Engineer: How does an antibody grip a surface where exposed hydrophobic side chains lie among charged groups and backbone that needs hydrogen-bond partners? The target is a PaaI family thioesterase from Ferrovibrio.

Its sequence is: MSVRFDASLEGWVGPFAQALIDQTAFHRWAGLELLSLASGRAEVGFTAQGEMLVFGKYVHGGVLNGLLEPPALLALLGQMREDESAMTVDVHLQHIRSVLAGERVTMTGTLLKRGRSVAFCDVTARVGDTICTTARITKTIQSKAS

The starting antibody Fv is: VH: QVQLQESGPGLVKPSETLSLTCTVSGGSVSSLRYAWGWIRQPPGKGLEWIGSIFYSGTTNYNPSLKSRVTISVDTSKNQFSLKMNSMTAADTAVYYCARILVFQLFPDSPAILQGPDYWGQGTLVTVSS VL: QSALTQPPSVSGAPGQRVAISCTGSSAYINPPSPVHWYQQLPRTAPKLLIYGKLNNSSGVPDRFSGSQSGTSASLVITGLQPEDEADYFCQSVDRSLNALVFGTGTKVTVL

Analyst: It has to cover nonpolar surface while compensating the polar groups it takes out of water. All structures and mutation effects here are computed predictions, not measurements. H: and L: mark the antibody's heavy and light chains, target residues have no prefix, and numbering is sequential along each chain.

Engineer: What happens with H:Tyr34→Arg in CDR-H1 and L:Gly52→Asn in CDR-L2?

Analyst: A large predicted loss against the starting baseline. H:Tyr34 grazes Trp12 and Glu82, and L:Gly52 grazes Gln23. The mutant has no reliable pose, and those light contacts don't reveal which mutation is responsible.

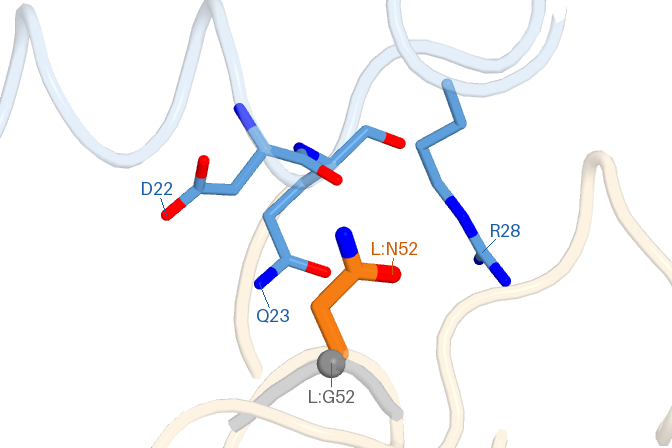
L:Gly52→Asn overlaid on the earlier pose, with the old residue gray, the new one orange, and target Asp22, Gln23 and Arg28 blue. Here and below, any dashes link polar atoms that lie close in one sampled model; the description keeps to bonds found in a majority of the models.

Engineer: And H:Leu32→Ile alone, in CDR-H1?

Analyst: Predicted affinity falls sharply. The leucine rests against Asp83, Glu84 and Ser85, while its backbone hydrogen-bonds to that of Glu82. The mutant cannot be placed confidently. Isoleucine branches next to the backbone, so it may disturb that pairing.

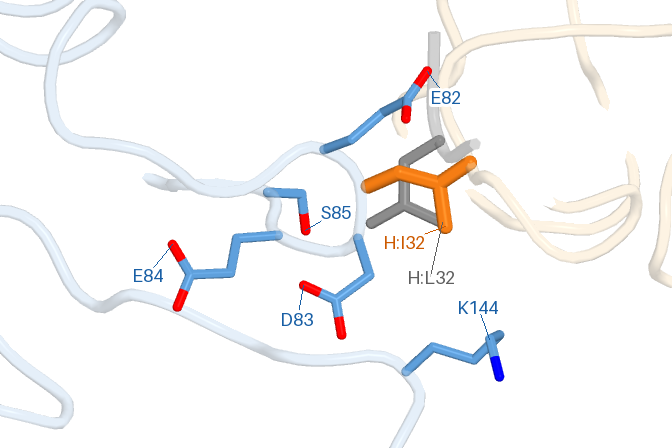
H:Leu32→Ile beside target Glu82, Asp83, Glu84 and Ser85.

Engineer: What about H:Leu32→Arg with H:Arg33→Tyr?

Analyst: Predicted binding is about level, so the baseline stays. H:Arg32 keeps the Glu82 backbone bond and adds hydrogen bonds to Ser85 and the backbones of Asp83 and Lys144. H:Tyr33, like the arginine it replaces, contacts Trp12 and Phe16 and bonds to the Glu84 backbone. H:Tyr55 loses Lys144, however, and the added bonds may do little more than replace bonds to water.

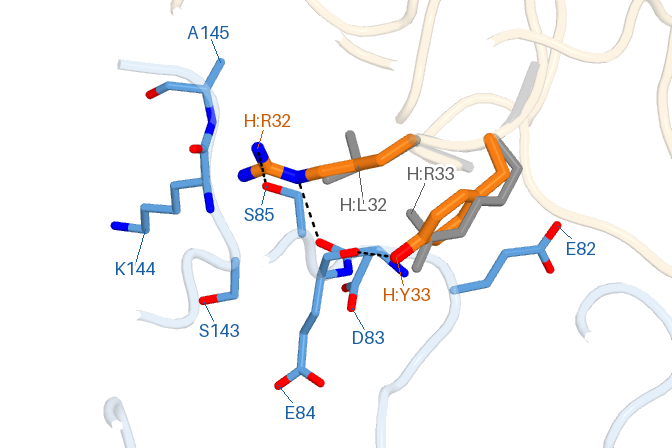
H:Leu32→Arg and H:Arg33→Tyr with target Glu82 through Ser85 and Lys144.

Engineer: How does H:Ser30→Leu with H:Leu32→Ser fare?

Analyst: It is predicted to weaken binding greatly. H:Ser30 only brushes Lys144 in the baseline, and the new contacts are uncertain. Serine may be too small to replace the packing of H:Leu32, but either mutation could be at fault.

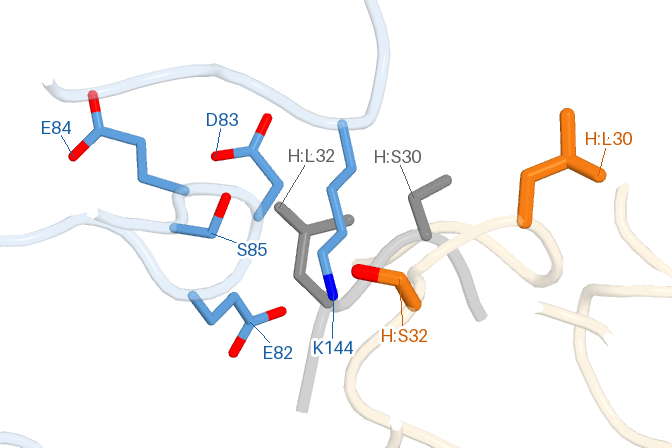
H:Leu32→Ser and H:Ser30→Leu near target Glu82 through Ser85 and Lys144.

Engineer: Take H:Tyr55→Phe in CDR-H2, with L:Pro32→Arg and L:Pro34→Ser in CDR-L1.

Analyst: That is a predicted loss. Originally H:Tyr55 lies against Lys144, L:Pro34 meets Gln23, and L:Pro32 skims Gln23 and Arg28. A new arginine might repel Arg28, though without a dependable pose that is conjecture.

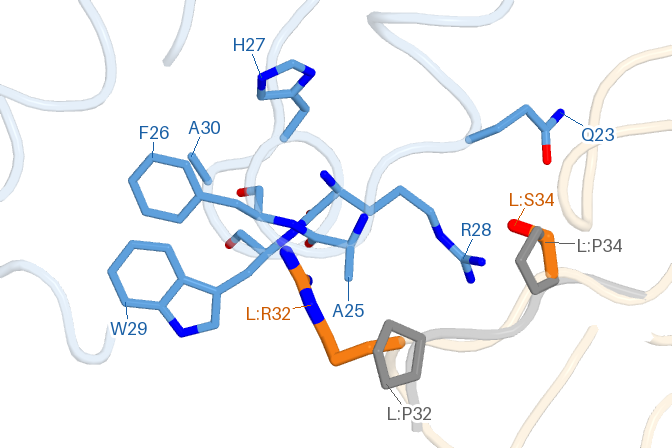
L:Pro32→Arg and L:Pro34→Ser overlaid on the earlier pose near target Gln23, Ala25 and Arg28.

Engineer: Suppose H:Tyr55→Phe comes with L:Pro32→Val and, in CDR-H3, H:Pro107→Phe.

Analyst: Predicted affinity rises, and this becomes the baseline. H:Phe107 reaches Gln142, Ser143 and Lys144, where proline has no stable contact. L:Val32 settles against Gln23, Ala25 and Arg28, and H:Phe55 retains Lys144. Hydrogen bonds also appear from H:Arg33 to the Arg81 backbone and from H:Gln104 to Ser85. Broader packing may help, but no single mutation can take the credit.

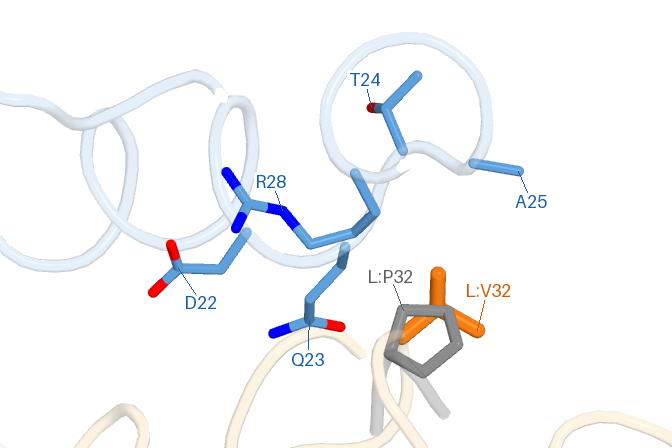
L:Pro32→Val near target Gln23, Ala25 and Arg28, with the old binder overlaid on the new pose.

Engineer: What do H:Arg33→Thr, H:Phe103→Ile and H:Gln104→Lys do, across CDR-H1 and CDR-H3?

Analyst: They are predicted to weaken binding. H:Thr33 bonds to Glu82 but lacks the arginine's reach to Trp12, Phe16 and the Arg81 and Glu84 backbones. H:Ile103 trades Phe16 and Leu20 for Pro15 and Ala19, and H:Lys104 gives up the Ser85 bond. The pose shifts, breaking the H:Leu32 backbone pairing, and new packing by H:Leu101 and H:Leu105 apparently cannot compensate.

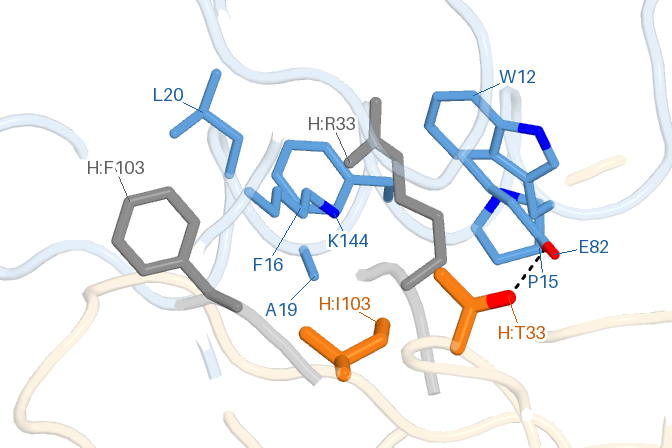
H:Arg33→Thr and H:Phe103→Ile with target Trp12, Pro15, Phe16, Leu20 and Glu82.

Engineer: And H:Leu101→Ile in CDR-H3 with L:Asn56→Phe in CDR-L2?

Analyst: A predicted gain, and both carry forward. L:Phe56 lies against Pro15, whereas the asparagine has no lasting contact. H:Ile101 keeps Pro15 but releases Phe16. The pose moves: H:Leu105 gains a backbone hydrogen bond to Ser85 and H:Phe103 reaches Ala19, while H:Leu32 loses packing. Aromatic rings pair well with proline, although the rearrangement could matter as much.

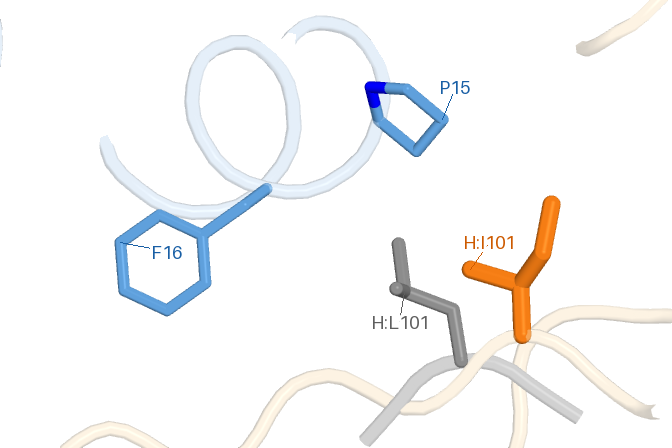
H:Leu101→Ile beside target Pro15 and Phe16.

Engineer: What comes of H:Ser30→His, H:Leu32→Asn and H:Arg33→Tyr?

Analyst: Predicted affinity falls steeply, and no trustworthy pose emerges. In the baseline, H:Ser30 hardly meets Asp83, while H:Leu32 and H:Arg33 hold the Glu82 and Glu84 backbones. Since an earlier design tolerates H:Tyr33, suspicion leans toward the other mutations or the combination.

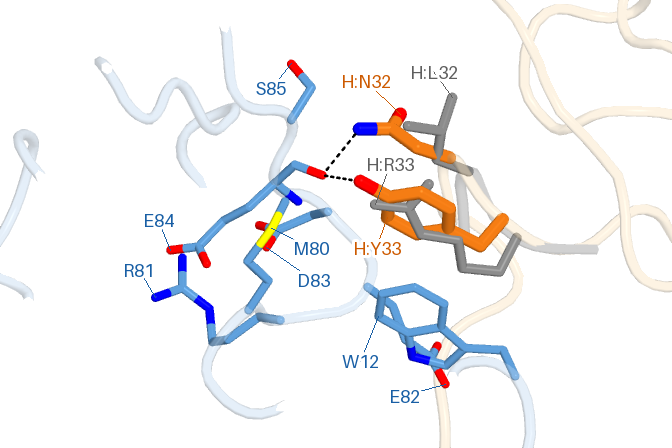
H:Arg33→Tyr and H:Leu32→Asn near target Trp12, Glu82 and Glu84.

Engineer: What if H:Phe55→Tyr and H:Phe107→Pro restore those starting residues?

Analyst: Predicted binding hardly changes, and the baseline keeps both phenylalanines. H:Tyr55 still meets Lys144. H:Pro107 retains Ser85 but drops Asp83 and Gln142 through Lys144. The H:Leu105 backbone bond goes, while H:Leu32 regains Asp83 and Glu84. This suggests that L:Pro32→Val matters in the earlier gain, though the background now differs.

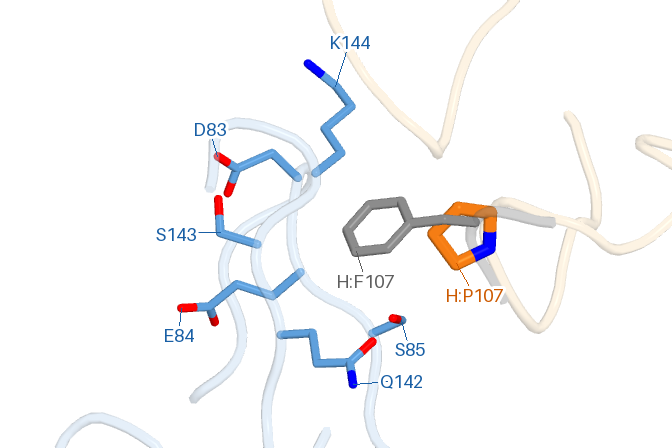
H:Phe107→Pro with target Asp83, Ser85 and Gln142 through Lys144.

Engineer: How about H:Ser31→Tyr and H:Leu32→Tyr, plus the framework mutation L:Tyr51→Ser?

Analyst: The predicted loss is large. H:Ser31 and H:Leu32 both hydrogen-bond to Glu82, and L:Tyr51 covers Pro15. Adjacent tyrosines might crowd the Glu82 loop while serine uncovers the proline, but the mutant's placement is too uncertain to tell.

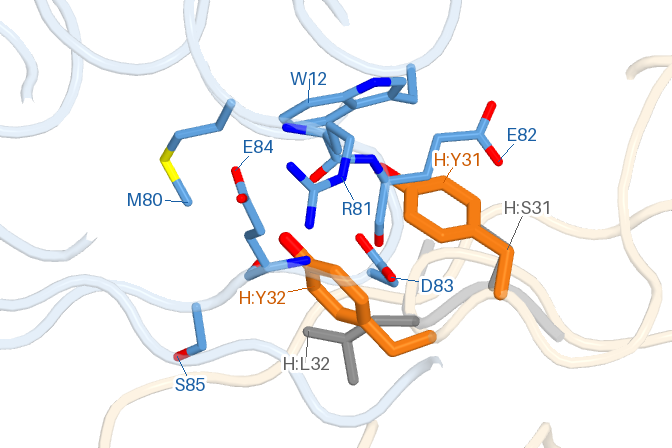
H:Leu32→Tyr and H:Ser31→Tyr overlaid on the earlier pose near target Trp12 and Met80 through Ser85.

Engineer: What does H:Ile112→Arg do by itself in CDR-H3?

Analyst: It is predicted to strengthen binding and joins the baseline. Isoleucine makes no persistent contact, whereas arginine hydrogen-bonds to the Gln23 backbone. A long, flexible donor plausibly suits a carbonyl that a hydrocarbon cannot satisfy. H:Arg33 also recovers its bond to the Arg81 backbone.

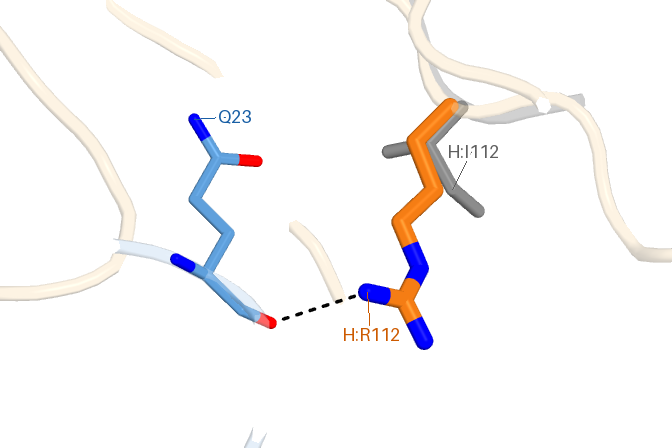
H:Ile112→Arg beside target Gln23.

Engineer: Consider H:Trp36→Leu, H:Gly57→Arg and H:Ile101→Phe, one in each heavy-chain CDR.

Analyst: Together they give a predicted gain and form the new baseline. H:Phe101 extends the isoleucine's Pro15 contact to Gly11 and Trp12. The other positions have no steady hold on the target before or after. The larger ring covering nonpolar surface is a plausible cause, but its companions could act through loop shape.

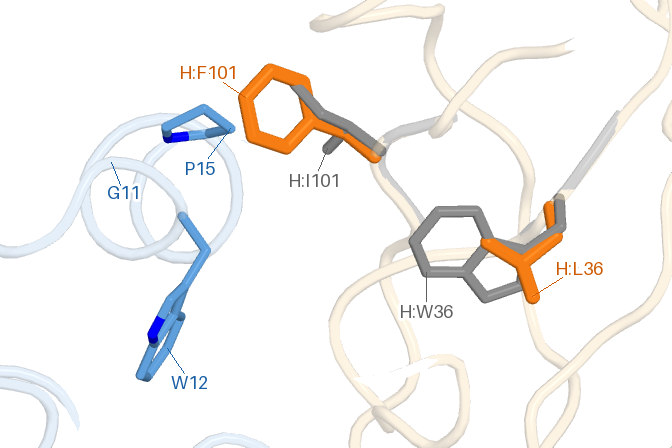
H:Ile101→Phe and H:Trp36→Leu with target Gly11, Trp12 and Pro15.

Engineer: And H:Phe106→Asn and H:Gln114→Tyr in CDR-H3, with L:Pro31→Glu in CDR-L1?

Analyst: Predicted affinity holds roughly steady, so none is kept. H:Tyr114 preserves the Gln23 hydrogen bond and adds packing there and at Ala19. L:Glu31 adds a salt bridge to the existing Arg28 contact. However, H:Asn106 largely lets go of Met87, the H:Leu105 backbone bond disappears, and L:Lys53 loses a salt bridge to Asp22. These changes may cancel.

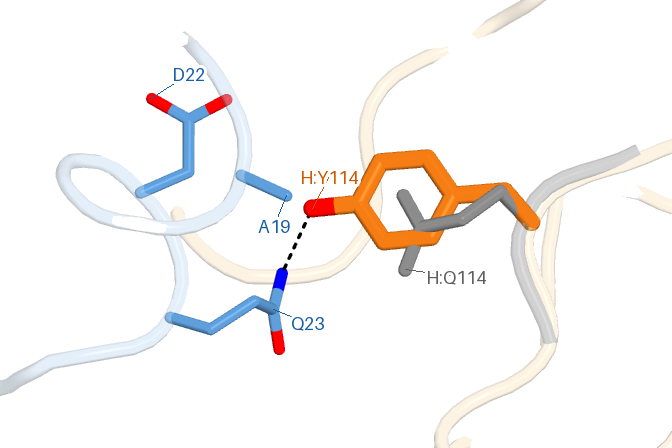
H:Gln114→Tyr near target Ala19, Asp22 and Gln23.

Engineer: What follows from L:Tyr51→Leu with L:Phe56→His?

Analyst: No appreciable predicted change, and the baseline stands. Leucine takes over the tyrosine's Pro15 contact, histidine loses the phenylalanine's, and L:Leu54 leaves Gln18. With H:Phe101 present, these light-chain rings appear dispensable.

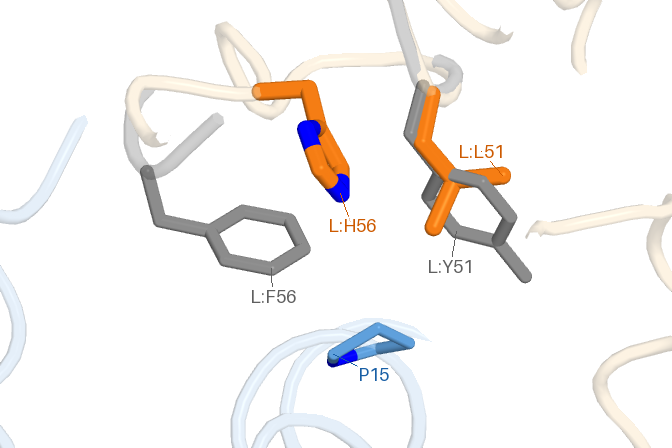
L:Phe56→His and L:Tyr51→Leu around target Pro15, with the old binder overlaid on the new pose.

Engineer: How does L:Val32→Gly compare?

Analyst: It is predicted to bind about equally well, and valine stays. Packing against Gln23 and Arg28 gives way to glancing contact with Asp22 and Gln23. Any earlier benefit here may therefore come from removing proline more than from adding valine.

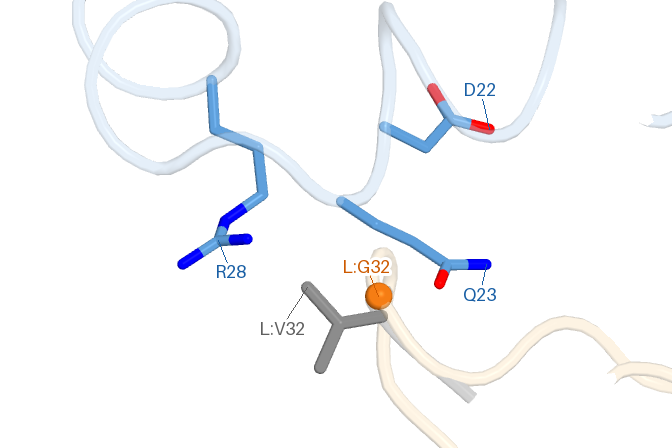
L:Val32→Gly beside target Asp22, Gln23 and Arg28.

Engineer: What about H:Tyr34→Asp, H:Phe107→Arg and L:Pro34→Gly?

Analyst: Predicted affinity falls a long way, leaving the baseline in place. H:Tyr34 rests against Trp12 and Glu82, whereas aspartate loses that packing and puts a negative charge near Glu82. H:Arg107 keeps only Lys144, L:Gly34 loses a faint Gln23 contact, and the H:Leu105 backbone bond goes. Repulsion and lost cover at H:Asp34 are likely contributors, though that mutation is not isolated.

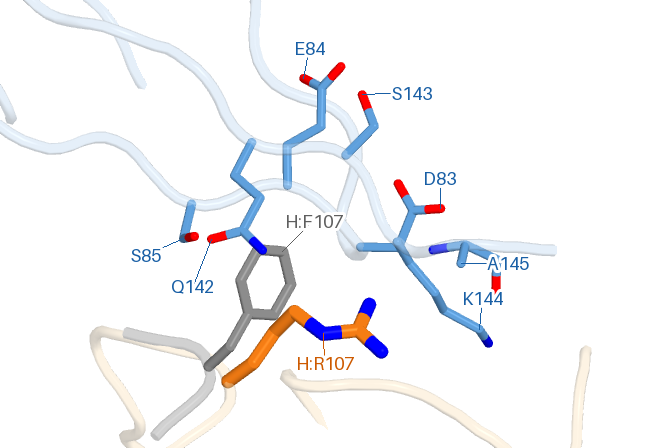
H:Phe107→Arg with target Asp83, Ser85 and Gln142 through Lys144.

Engineer: Which design is best overall?

Analyst: The one carrying H:Trp36→Leu, H:Tyr55→Phe, H:Gly57→Arg, H:Leu101→Phe, H:Pro107→Phe, H:Ile112→Arg, L:Pro32→Val and L:Asn56→Phe. It shows a large predicted gain over the start, with a confidently modelled interface.

Its sequence is: VH: QVQLQESGPGLVKPSETLSLTCTVSGGSVSSLRYALGWIRQPPGKGLEWIGSIFFSRTTNYNPSLKSRVTISVDTSKNQFSLKMNSMTAADTAVYYCARIFVFQLFFDSPARLQGPDYWGQGTLVTVSS VL: QSALTQPPSVSGAPGQRVAISCTGSSAYINPVSPVHWYQQLPRTAPKLLIYGKLNFSSGVPDRFSGSQSGTSASLVITGLQPEDEADYFCQSVDRSLNALVFGTGTKVTVL

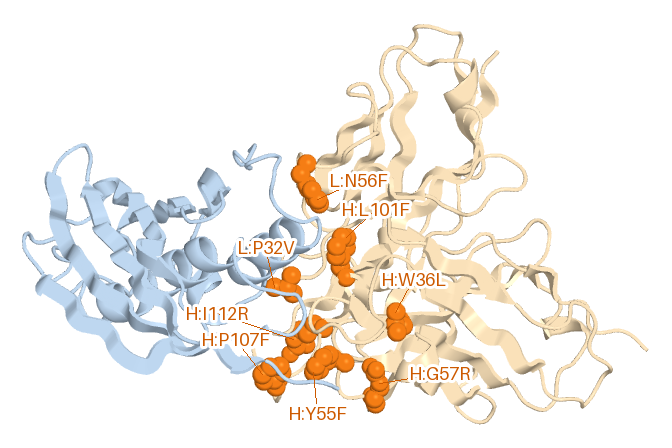
The whole final complex, with the target pale blue, the binder pale orange and side chains that differ from the start as orange spheres.

Engineer: So what does this target want from a binder?

Analyst: The predictions favor hydrophobic cover from Trp12 to Leu20, supplied by H:Tyr34, H:Phe101, H:Phe103 and H:Leu105, with more adaptable light-chain packing around Pro15. Alongside it, they favor hydrogen bonds to Arg81 through Ser85, made by the small H:Ser31, the H:Leu32 backbone and a long donor such as H:Arg33. H:Arg112 is favored on its own, although its Gln23 bond is not among the final design's steady contacts. The side chains at H:55, H:107 and L:32 allow some latitude.

The predictions argue most directly against isoleucine at H:32. They also disfavor combinations that put serine, asparagine or tyrosine there, replace H:Tyr34 with either charge, or shorten H:Arg33 and H:Phe103 together. The favored binder preserves the CDR-H1 fit against Glu82 while covering the neighboring nonpolar helix.